Designing a nanobody against a DUF4168 domain-containing protein

The surface the binder covers on this DUF4168 domain-containing protein from Cyanophyceae is made of two helical stretches and the chain's C-terminal tail. One stretch is rich in charged side chains, while the other mixes polar residues with isoleucines. All structures and binding effects described here are predicted by computer, and none has been measured in a laboratory.

Target sequence: MTKYFSQLTLLGYFILTLLPSLPVHAQAVQFSDDQIRRYAGAASAIEKKREEVWRRARSYEGWTSLKSKADTQGVTVCGLKKSEQPPVIQSLCGELFEFSEQEIRRNGFSTNRDFNQITQAQQQNNQLQRRIQVEIIEQNKLK

Starting nanobody (VHH): DVQLVESGGGLVQPGGSLRLSCAASESISSFSMMAWYRQGPGEQRELVAVIISGGLTYYADSVKGRFTISRDNAKNMVYLLMSNLRPEDTAVYYCNRLLYEPWGQGTQVTVSS

The predicted pose of the binder on its target:
Amino acid sequence: MTKYFSQLTLLGYFILTLLPSLPVHAQAVQFSDDQIRRYAGAASAIEKKREEVWRRARSYEGWTSLKSKADTQGVTVCGLKKSEQPPVIQSLCGELFEFSEQEIRRNGFSTNRDFNQITQAQQQNNQLQRRIQVEIIEQNKLK
Amino acid sequence: DVQLVESGGGLVQPGGSLRLSCAASESISSFSMMAWYRQGPGEQRELVAVIISGGLTYYADSVKGRFTISRDNAKNMVYLLMSNLRPEDTAVYYCNRLLYEPWGQGTQVTVSS
Repeated sequence: MTKYFSQLTLLGYFILTLLPSLPVHAQAVQFSDDQIRRYAGAASAIEKKREEVWRRARSYEGWTSLKSKADTQGVTVCGLKKSEQPPVIQSLCGELFEFSEQEIRRNGFSTNRDFNQITQAQQQNNQLQRRIQVEIIEQNKLK
Repeated sequence: DVQLVESGGGLVQPGGSLRLSCAASESISSFSMMAWYRQGPGEQRELVAVIISGGLTYYADSVKGRFTISRDNAKNMVYLLMSNLRPEDTAVYYCNRLLYEPWGQGTQVTVSS
């Protein structure tokens, strides 16, 4: 399930552009402050790692061509079929996915799906998105 | 990689004002959270202000009501207007995306009698 939590590139940076049809009756799924705090912790760490990995990936000579291929398919580079990823990119994507799973578990989510549920919910709920943004800010006051 | 360059710092007296500028080497319109941090002597770097996409802002309690963050996406600029400056505001000020780890050189603000 590696494509759900590493592929955000726009306003809500944990959103996959290829998400399946979301429920039209999207109810206000309520998440506790504890869930939001744990989500923000994991999401922050994962985003920092993703930016580090992308810095290293950009040094790959074929990066521009590979990025263009991924954009055409509507996925991130790590969302390309494994056969379409050069070995160096496969290694970087693996590093990111392993780190992401560790952070999800370390922050108390039993499954990647539980974490991704919050990622998907904020796409449909601006109030939830703001709660998450504020919590990310609170956790990153000291650097 | 986007380069962020801070400027506008200087020496001011207590009660004075400065406007800091953060110039980006490419478009910042897609960055959802832009921030100013500061680091005083012997201290950790602390968040000062954040501007979120849509124009919402957050301020540290120590600067609320005195500092204003803004962004100009057309010019790829982020600003920090600092008013009623105090000696405690003396620090190197850094502009960054909230979660981005690499830092620029910053711009020194010194508030002294």

Residues are numbered sequentially along each chain, not by an antibody scheme. At the start, the binder's CDR3 loop meets the target from Ser44 to Arg55 and around Ile136, its CDR2 loop lies along the target from Arg130 to Lys141, and its framework holds the tail. Every substitution is made in the binder, on the running best, which begins as the starting design.

1. Q: What are Tyr58Arg in CDR2 and Arg97Phe and Tyr100Arg in CDR3 predicted to do to binding? A: They weaken it, and the binder sits differently. Arg58 keeps the tyrosine's contact with the target's Ile137 but loses its hydrogen bond to Lys141. Phe97 gives up the salt bridge to the target's Glu51. Arg100 forms one instead, though close to the like charge of the target's Arg58. Any of these could contribute, and none is kept.

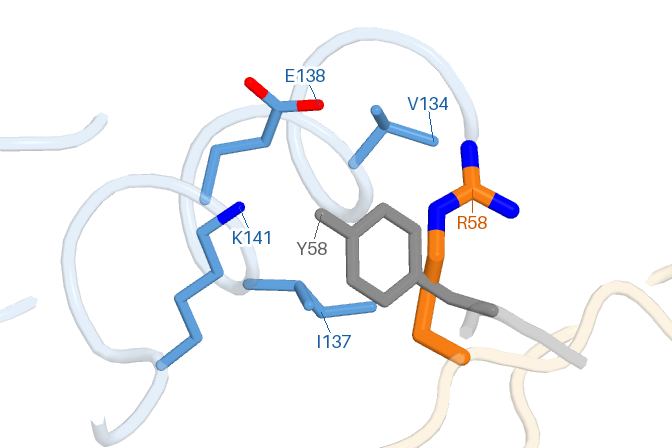
Tyr58Arg near the target's Ile137, Glu138 and Lys141, with the old side chain gray, the new one orange and target residues blue. Only one of the repeated predictions is pictured each time, with dashes for its possible hydrogen bonds; the text follows the consensus of the predictions, so the two can differ.

2. Q: Does Ile52Leu in CDR2 render the binder less effective in the model? A: No, more effective. Ile52 rests against the target's Gln133 and Ile137, whereas Leu52 only grazes Gln133, so the local contacts do not explain the gain. The binder's Leu98 now reaches the target's Asn140, which may reflect a small resettling. This variant becomes the running best.

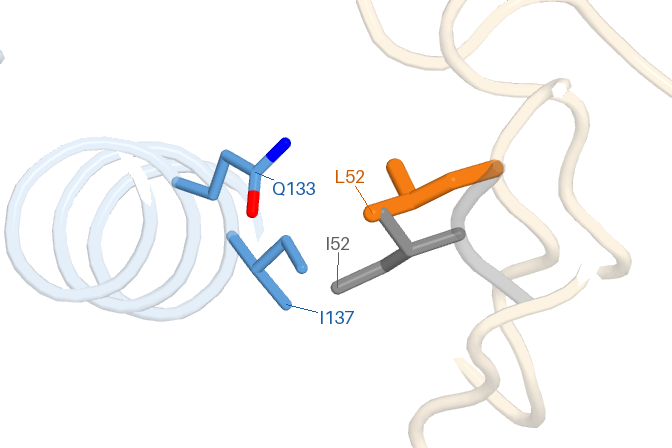
Ile52Leu beside the target's Gln133 and Ile137.

3. Q: Are Leu52Ile and Leu56Ser in CDR2, with Leu98Tyr in CDR3, expected to hurt or help binding? A: They hurt greatly, leaving no reliable placement on the target. Leu52Ile undoes the previous gain, and Leu56 had only brushed the target's Arg130. Leu98 had nestled against the target's Ile136, Ile137 and Asn140, where a larger, more polar tyrosine may fit poorly, but its share of the loss is unknown. The running best stands.

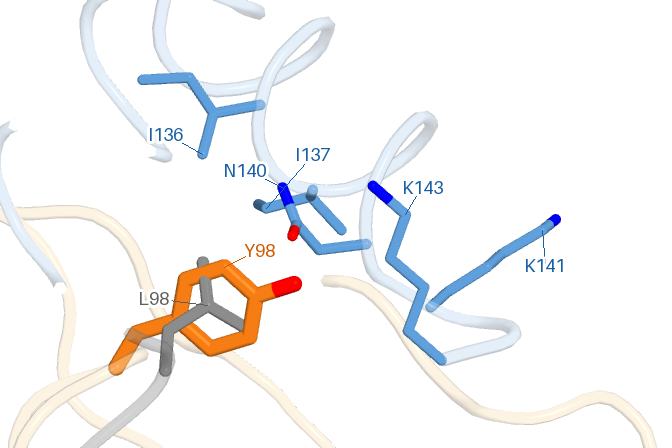
Leu98Tyr with the target's Ile136, Ile137 and Asn140.

4. Q: Is the Tyr100Ser variant, changed in CDR3, predicted to bind more tightly than the running best? A: No, far less tightly, and the model cannot settle on a complex. Tyr100 had hydrogen-bonded to the target's Lys143 through the backbone, which serine could also do, so that contact offers no explanation. The variant is set aside.

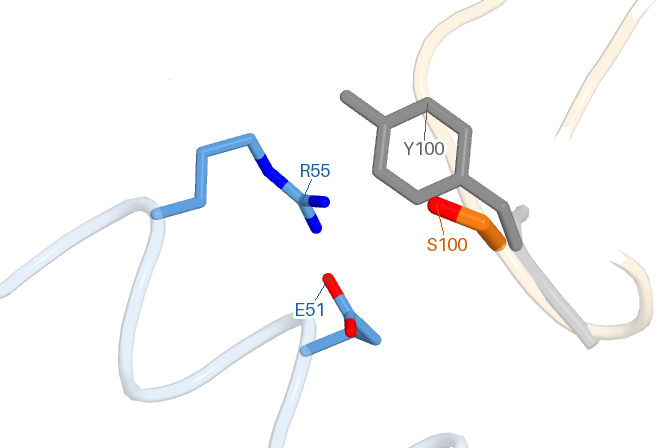
Tyr100Ser near the target's Glu51 and Arg55.

5. Q: If we make Leu56Ile in CDR2 with Tyr100Ser and Pro102Val in CDR3, do we lose predicted affinity? A: No, we gain it. Ile56 lies more fully against the target's Arg130. Ser100 keeps the backbone bond to the target's Lys143 and adds a hydrogen bond to Glu51, while Val102 touches Arg55 more lightly than proline did. The binder's Glu101 gains contact with the target's Lys48, and its Asp1 loses a salt bridge to the target's Arg58. Since serine alone fared badly, its effect seems to depend on its companions, perhaps because removing proline frees the loop. All three carry forward.

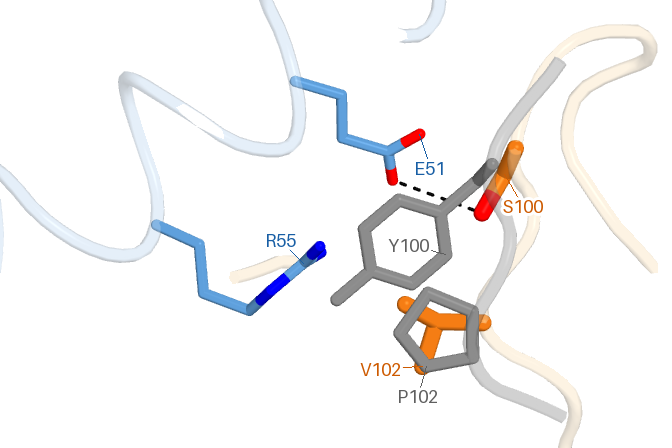
Tyr100Ser and Pro102Val near the target's Glu51 and Arg55.

6. Q: What does Phe31Ile in CDR1 do to modelled binding? A: It strengthens it, although neither side chain makes lasting contact with the target. The binder's Asp1 switches its salt bridge from the target's Arg55 to Arg58, while its Leu98 and Leu99 lose touch with the target's Asn140 and Lys48, respectively. These shifts do not account for the gain, which may be indirect. Ile31 joins the running best.

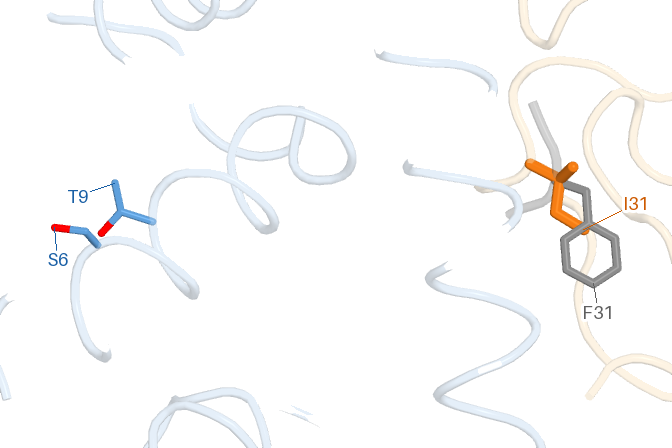
Phe31Ile, drawn with the target's Ser6 and Thr9.

7. Q: Do Leu52Val and Tyr58Phe in CDR2, with Leu99Ile in CDR3, make the binder less effective in the prediction? A: Yes, less effective. The shorter Val52 only skims the target's Gln133. Phe58 still covers the target's Ile137 but, lacking a hydroxyl, loses the hydrogen bonds to Glu138 and Lys141. Ile99 keeps the target's Ser44 and Glu47 but misses Ile136. New contacts elsewhere apparently do not compensate, so the running best is unchanged.

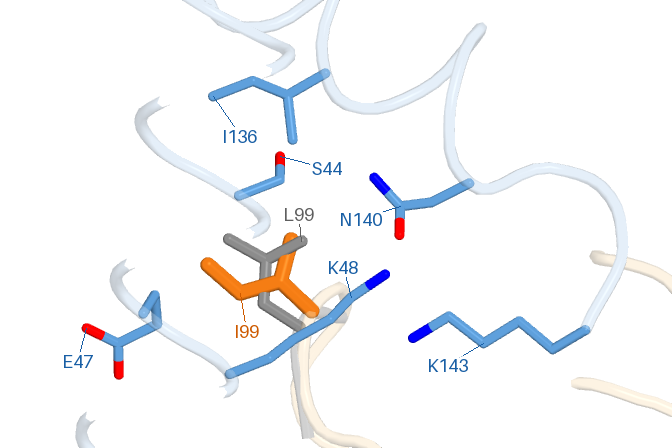
Leu99Ile with the target's Ser44, Glu47 and Ile136.

8. Q: Should we expect Ser100Phe in CDR3 to hurt or help binding? A: It hurts greatly. Phenylalanine leans against the target's Glu51 but cannot hydrogen-bond to it as serine does. The backbone bond to the target's Lys143 goes too, as does the one between the binder's Glu101 and the target's Glu51. Earlier designs accommodated tyrosine here, so lost polar contacts are a likelier cause than bulk alone. Ser100 stays.

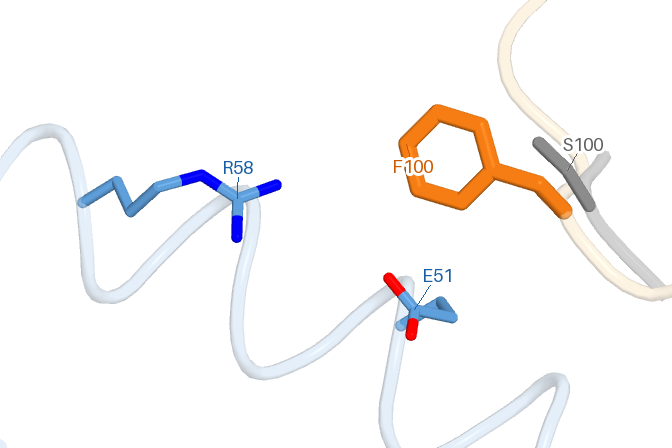
Ser100Phe near the target's Glu51 and Arg58.

9. Q: With Ile56Ser in CDR2 and Ser100Phe and Val102Pro in CDR3, is the variant computed to bind more tightly than the running best? A: No, far less tightly. Ser56 trades nonpolar contact with the target's Arg130 for a hydrogen bond, and Pro102 makes no lasting contact. Phe100 again loses the bonds to the target's Glu51 and Lys143. That substitution was costly alone, and the other two do not rescue it. Nothing carries forward.

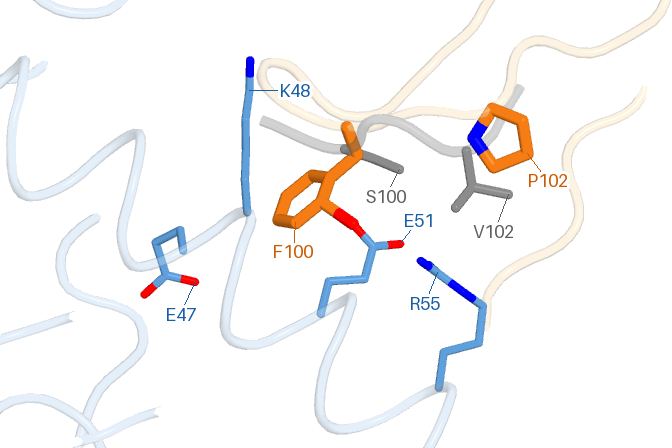
Ser100Phe and Val102Pro with the target's Lys48, Glu51 and Arg55.

10. Q: If we make Arg97His in CDR3, does predicted affinity fall? A: Yes, it falls. Arginine forms a salt bridge with the target's Glu51, whereas histidine, shorter and mostly uncharged, only brushes Glu51 and Lys143. The binder's Glu101 also loses its backbone bond to Glu51. This single change suggests that a long, positive side chain matters here, and Arg97 is retained.

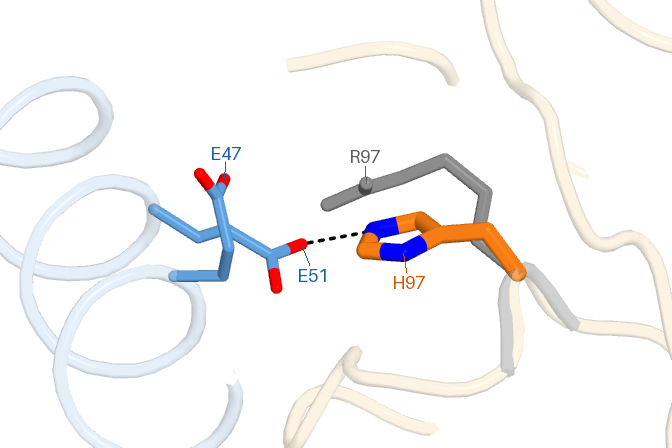
Arg97His near the target's Glu47 and Glu51.

11. Q: How do Tyr58Pro in CDR2 and Arg97Asn and Val102Arg in CDR3 affect predicted binding? A: They weaken it sharply. Pro58 scarcely reaches the target's Ile137 and loses the hydrogen bonds to Glu138 and Lys141. Asn97 cannot keep the salt bridge to the target's Glu51, and Arg102 presses a positive charge against the target's Arg55. Each is a plausible liability, and the running best remains.

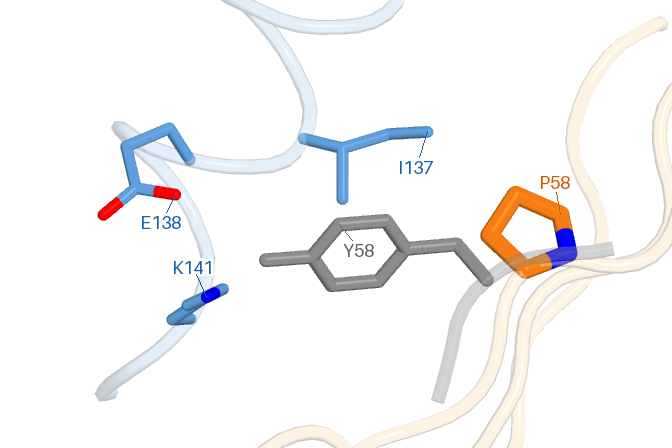
Tyr58Pro beside the target's Ile137, Glu138 and Lys141.

12. Q: Do Leu99Arg, Ser100Asp and Val102Ile, all in CDR3, leave the binder less effective in the model? A: Yes, much less, with no dependable bound arrangement. Arg99 brings a charge where leucine met the target's Ser44, Glu47 and Ile136. Asp100 may be repelled by the target's Glu51, serine's former partner. Ile102 is a mild change at a light contact, though the three effects cannot be separated. All are dropped.

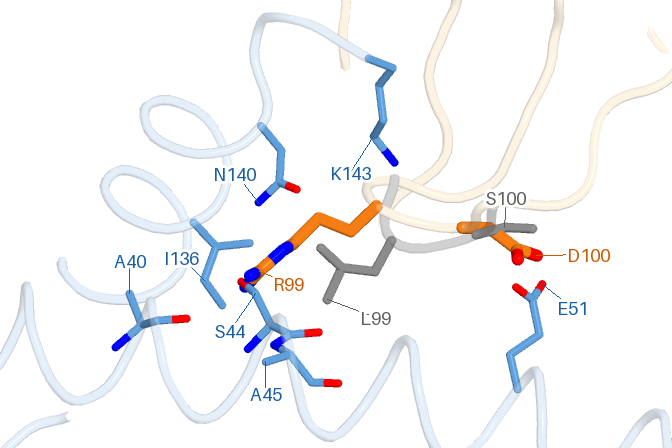
Leu99Arg and Ser100Asp, overlaid on the earlier design's pose, with the target's Ser44, Glu51 and Ile136.

13. Q: Is Leu98Gln in CDR3 predicted to hurt or help binding? A: It hurts. Leucine sits against the target's Ile136 and Ile137 and makes a backbone bond to Lys143. Glutamine loses these and only grazes the target's Glu47 and Glu51, while the binder's Glu101 lets go of the target's Lys48 and Glu51. A polar amide probably suits the isoleucine patch poorly, and Leu98 stays.

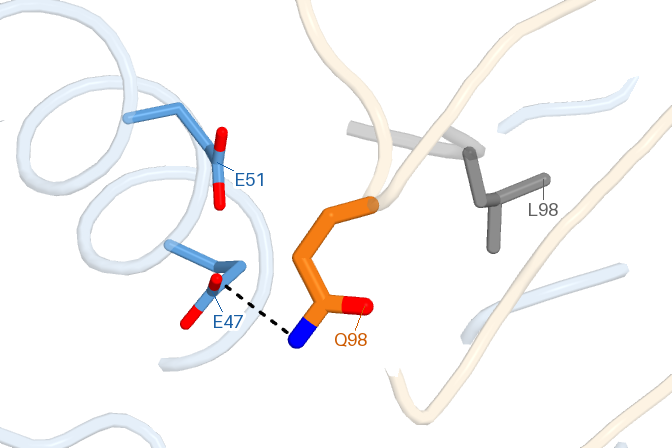
Leu98Gln, with the old binder overlaid on the new pose, near the target's Glu47 and Glu51.

14. Q: Is a variant with Tyr58Thr in CDR2 and Leu98Ile and Glu101Ser in CDR3 expected to bind more tightly than the running best? A: No, far less tightly. Thr58 has a hydroxyl but seems too short to reach tyrosine's partners. Ile98 keeps the backbone bond to the target's Lys143 yet leaves Ile136 and Ile137 for Asn140. Ser101 loses the target's Lys48 and only skims Glu51. The loss belongs to the group, which is discarded.

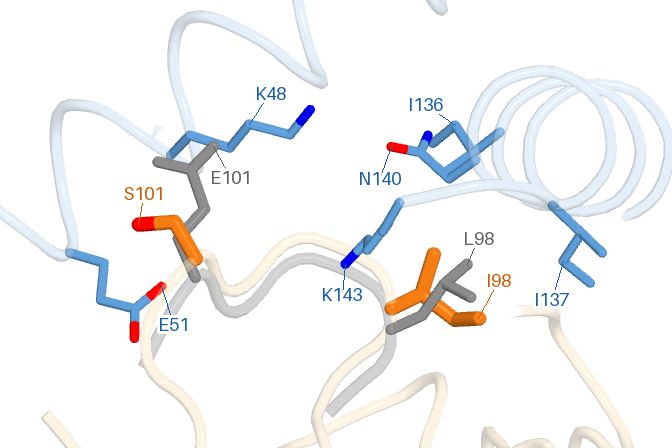
Leu98Ile and Glu101Ser with the target's Lys48, Glu51, Ile136, Ile137 and Asn140.

15. Q: If we make Leu52Lys in CDR2, do we lose modelled affinity? A: Yes, a great deal, and no trustworthy placement emerges. Leucine had rested against the target's Gln133. Lysine's charge may be unwelcome near the target's nonpolar Ile137 and positive Arg130, although that is only an inference. Leu52 is kept.

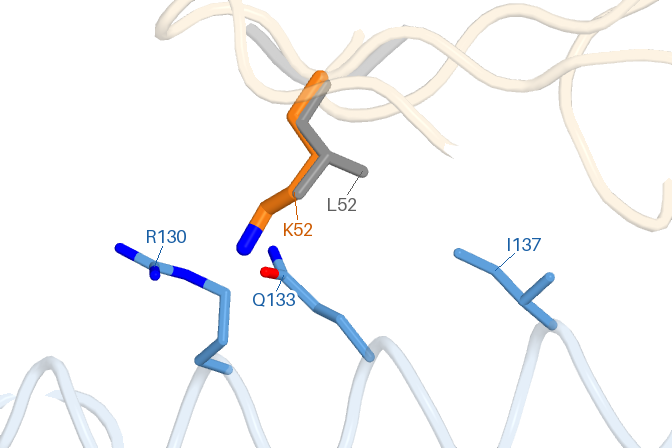
Leu52Lys, overlaid on the earlier design's pose, with the target's Arg130, Gln133 and Ile137.

16. Q: What is Ile56Gln in CDR2 predicted to do to binding? A: Nothing notable; binding holds about steady. Isoleucine lies against the target's Arg130, and glutamine hydrogen-bonds to it instead. Arginine offers both a hydrocarbon stem and a polar tip, which may be why either serves. The running best keeps Ile56.

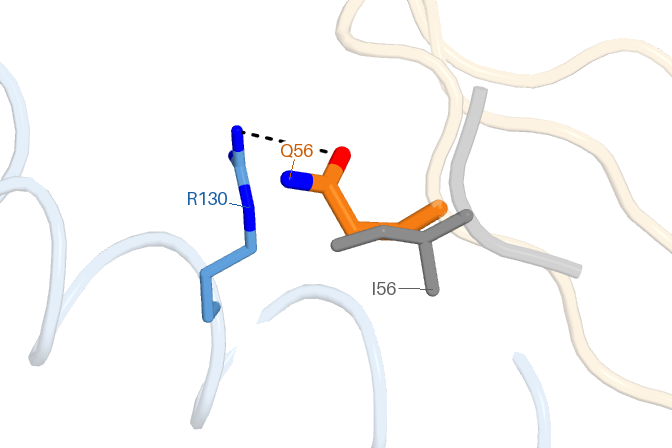
Ile56Gln beside the target's Arg130.

The best design overall is the one from step 6, carrying Phe31Ile, Ile52Leu, Leu56Ile, Tyr100Ser and Pro102Val. It is predicted to bind far better than the starting design, with a confidently modelled interface.

Final sequence: DVQLVESGGGLVQPGGSLRLSCAASESISSISMMAWYRQGPGEQRELVAVILSGGITYYADSVKGRFTISRDNAKNMVYLLMSNLRPEDTAVYYCNRLLSEVWGQGTQVTVSS

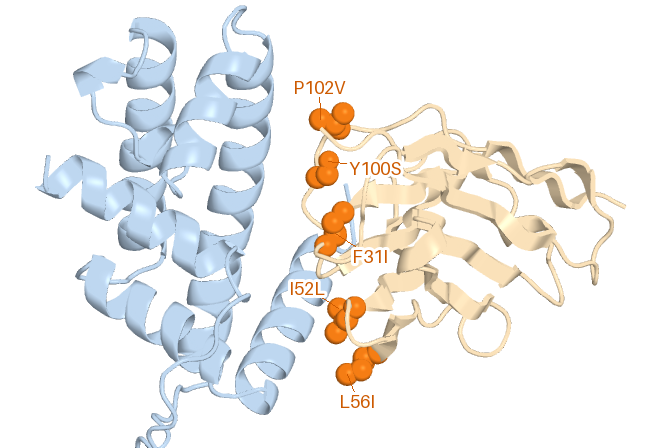
The whole final complex, with the target pale blue, the binder pale orange and side chains that differ from the start as orange spheres.

For this target, the predictions favor a CDR3 that pairs polar and nonpolar contacts. The target's Glu51 is best met by a long positive side chain at binder position 97 and, given Ile56 and Val102, a serine at 100. Leucines at binder positions 98 and 99 cover the target's Ile136 and Ile137 and reach Ser44 and Glu47, while the binder's Glu101 lies against the target's Lys48.

In CDR2, the predictions favor leucine at 52 and tyrosine at 58, whose ring covers the target's Ile137 while it hydrogen-bonds to Glu138 and Lys141, although 58 was only changed alongside other positions. Position 56 accepts isoleucine or glutamine, and in CDR1 isoleucine is preferred at 31 for reasons the contacts leave unclear. The binder's framework residues Tyr37, Arg45, Leu47 and Trp103 hold the target's tail and were never varied.

The clearest things to avoid in the binder are lysine at 52, histidine at 97, glutamine at 98, phenylalanine at 100, and serine at 100 without its companion substitutions. Placing like charges beside the target's Glu51, Arg55 or Arg58 also looks unfavorable, though that evidence comes only from combined changes.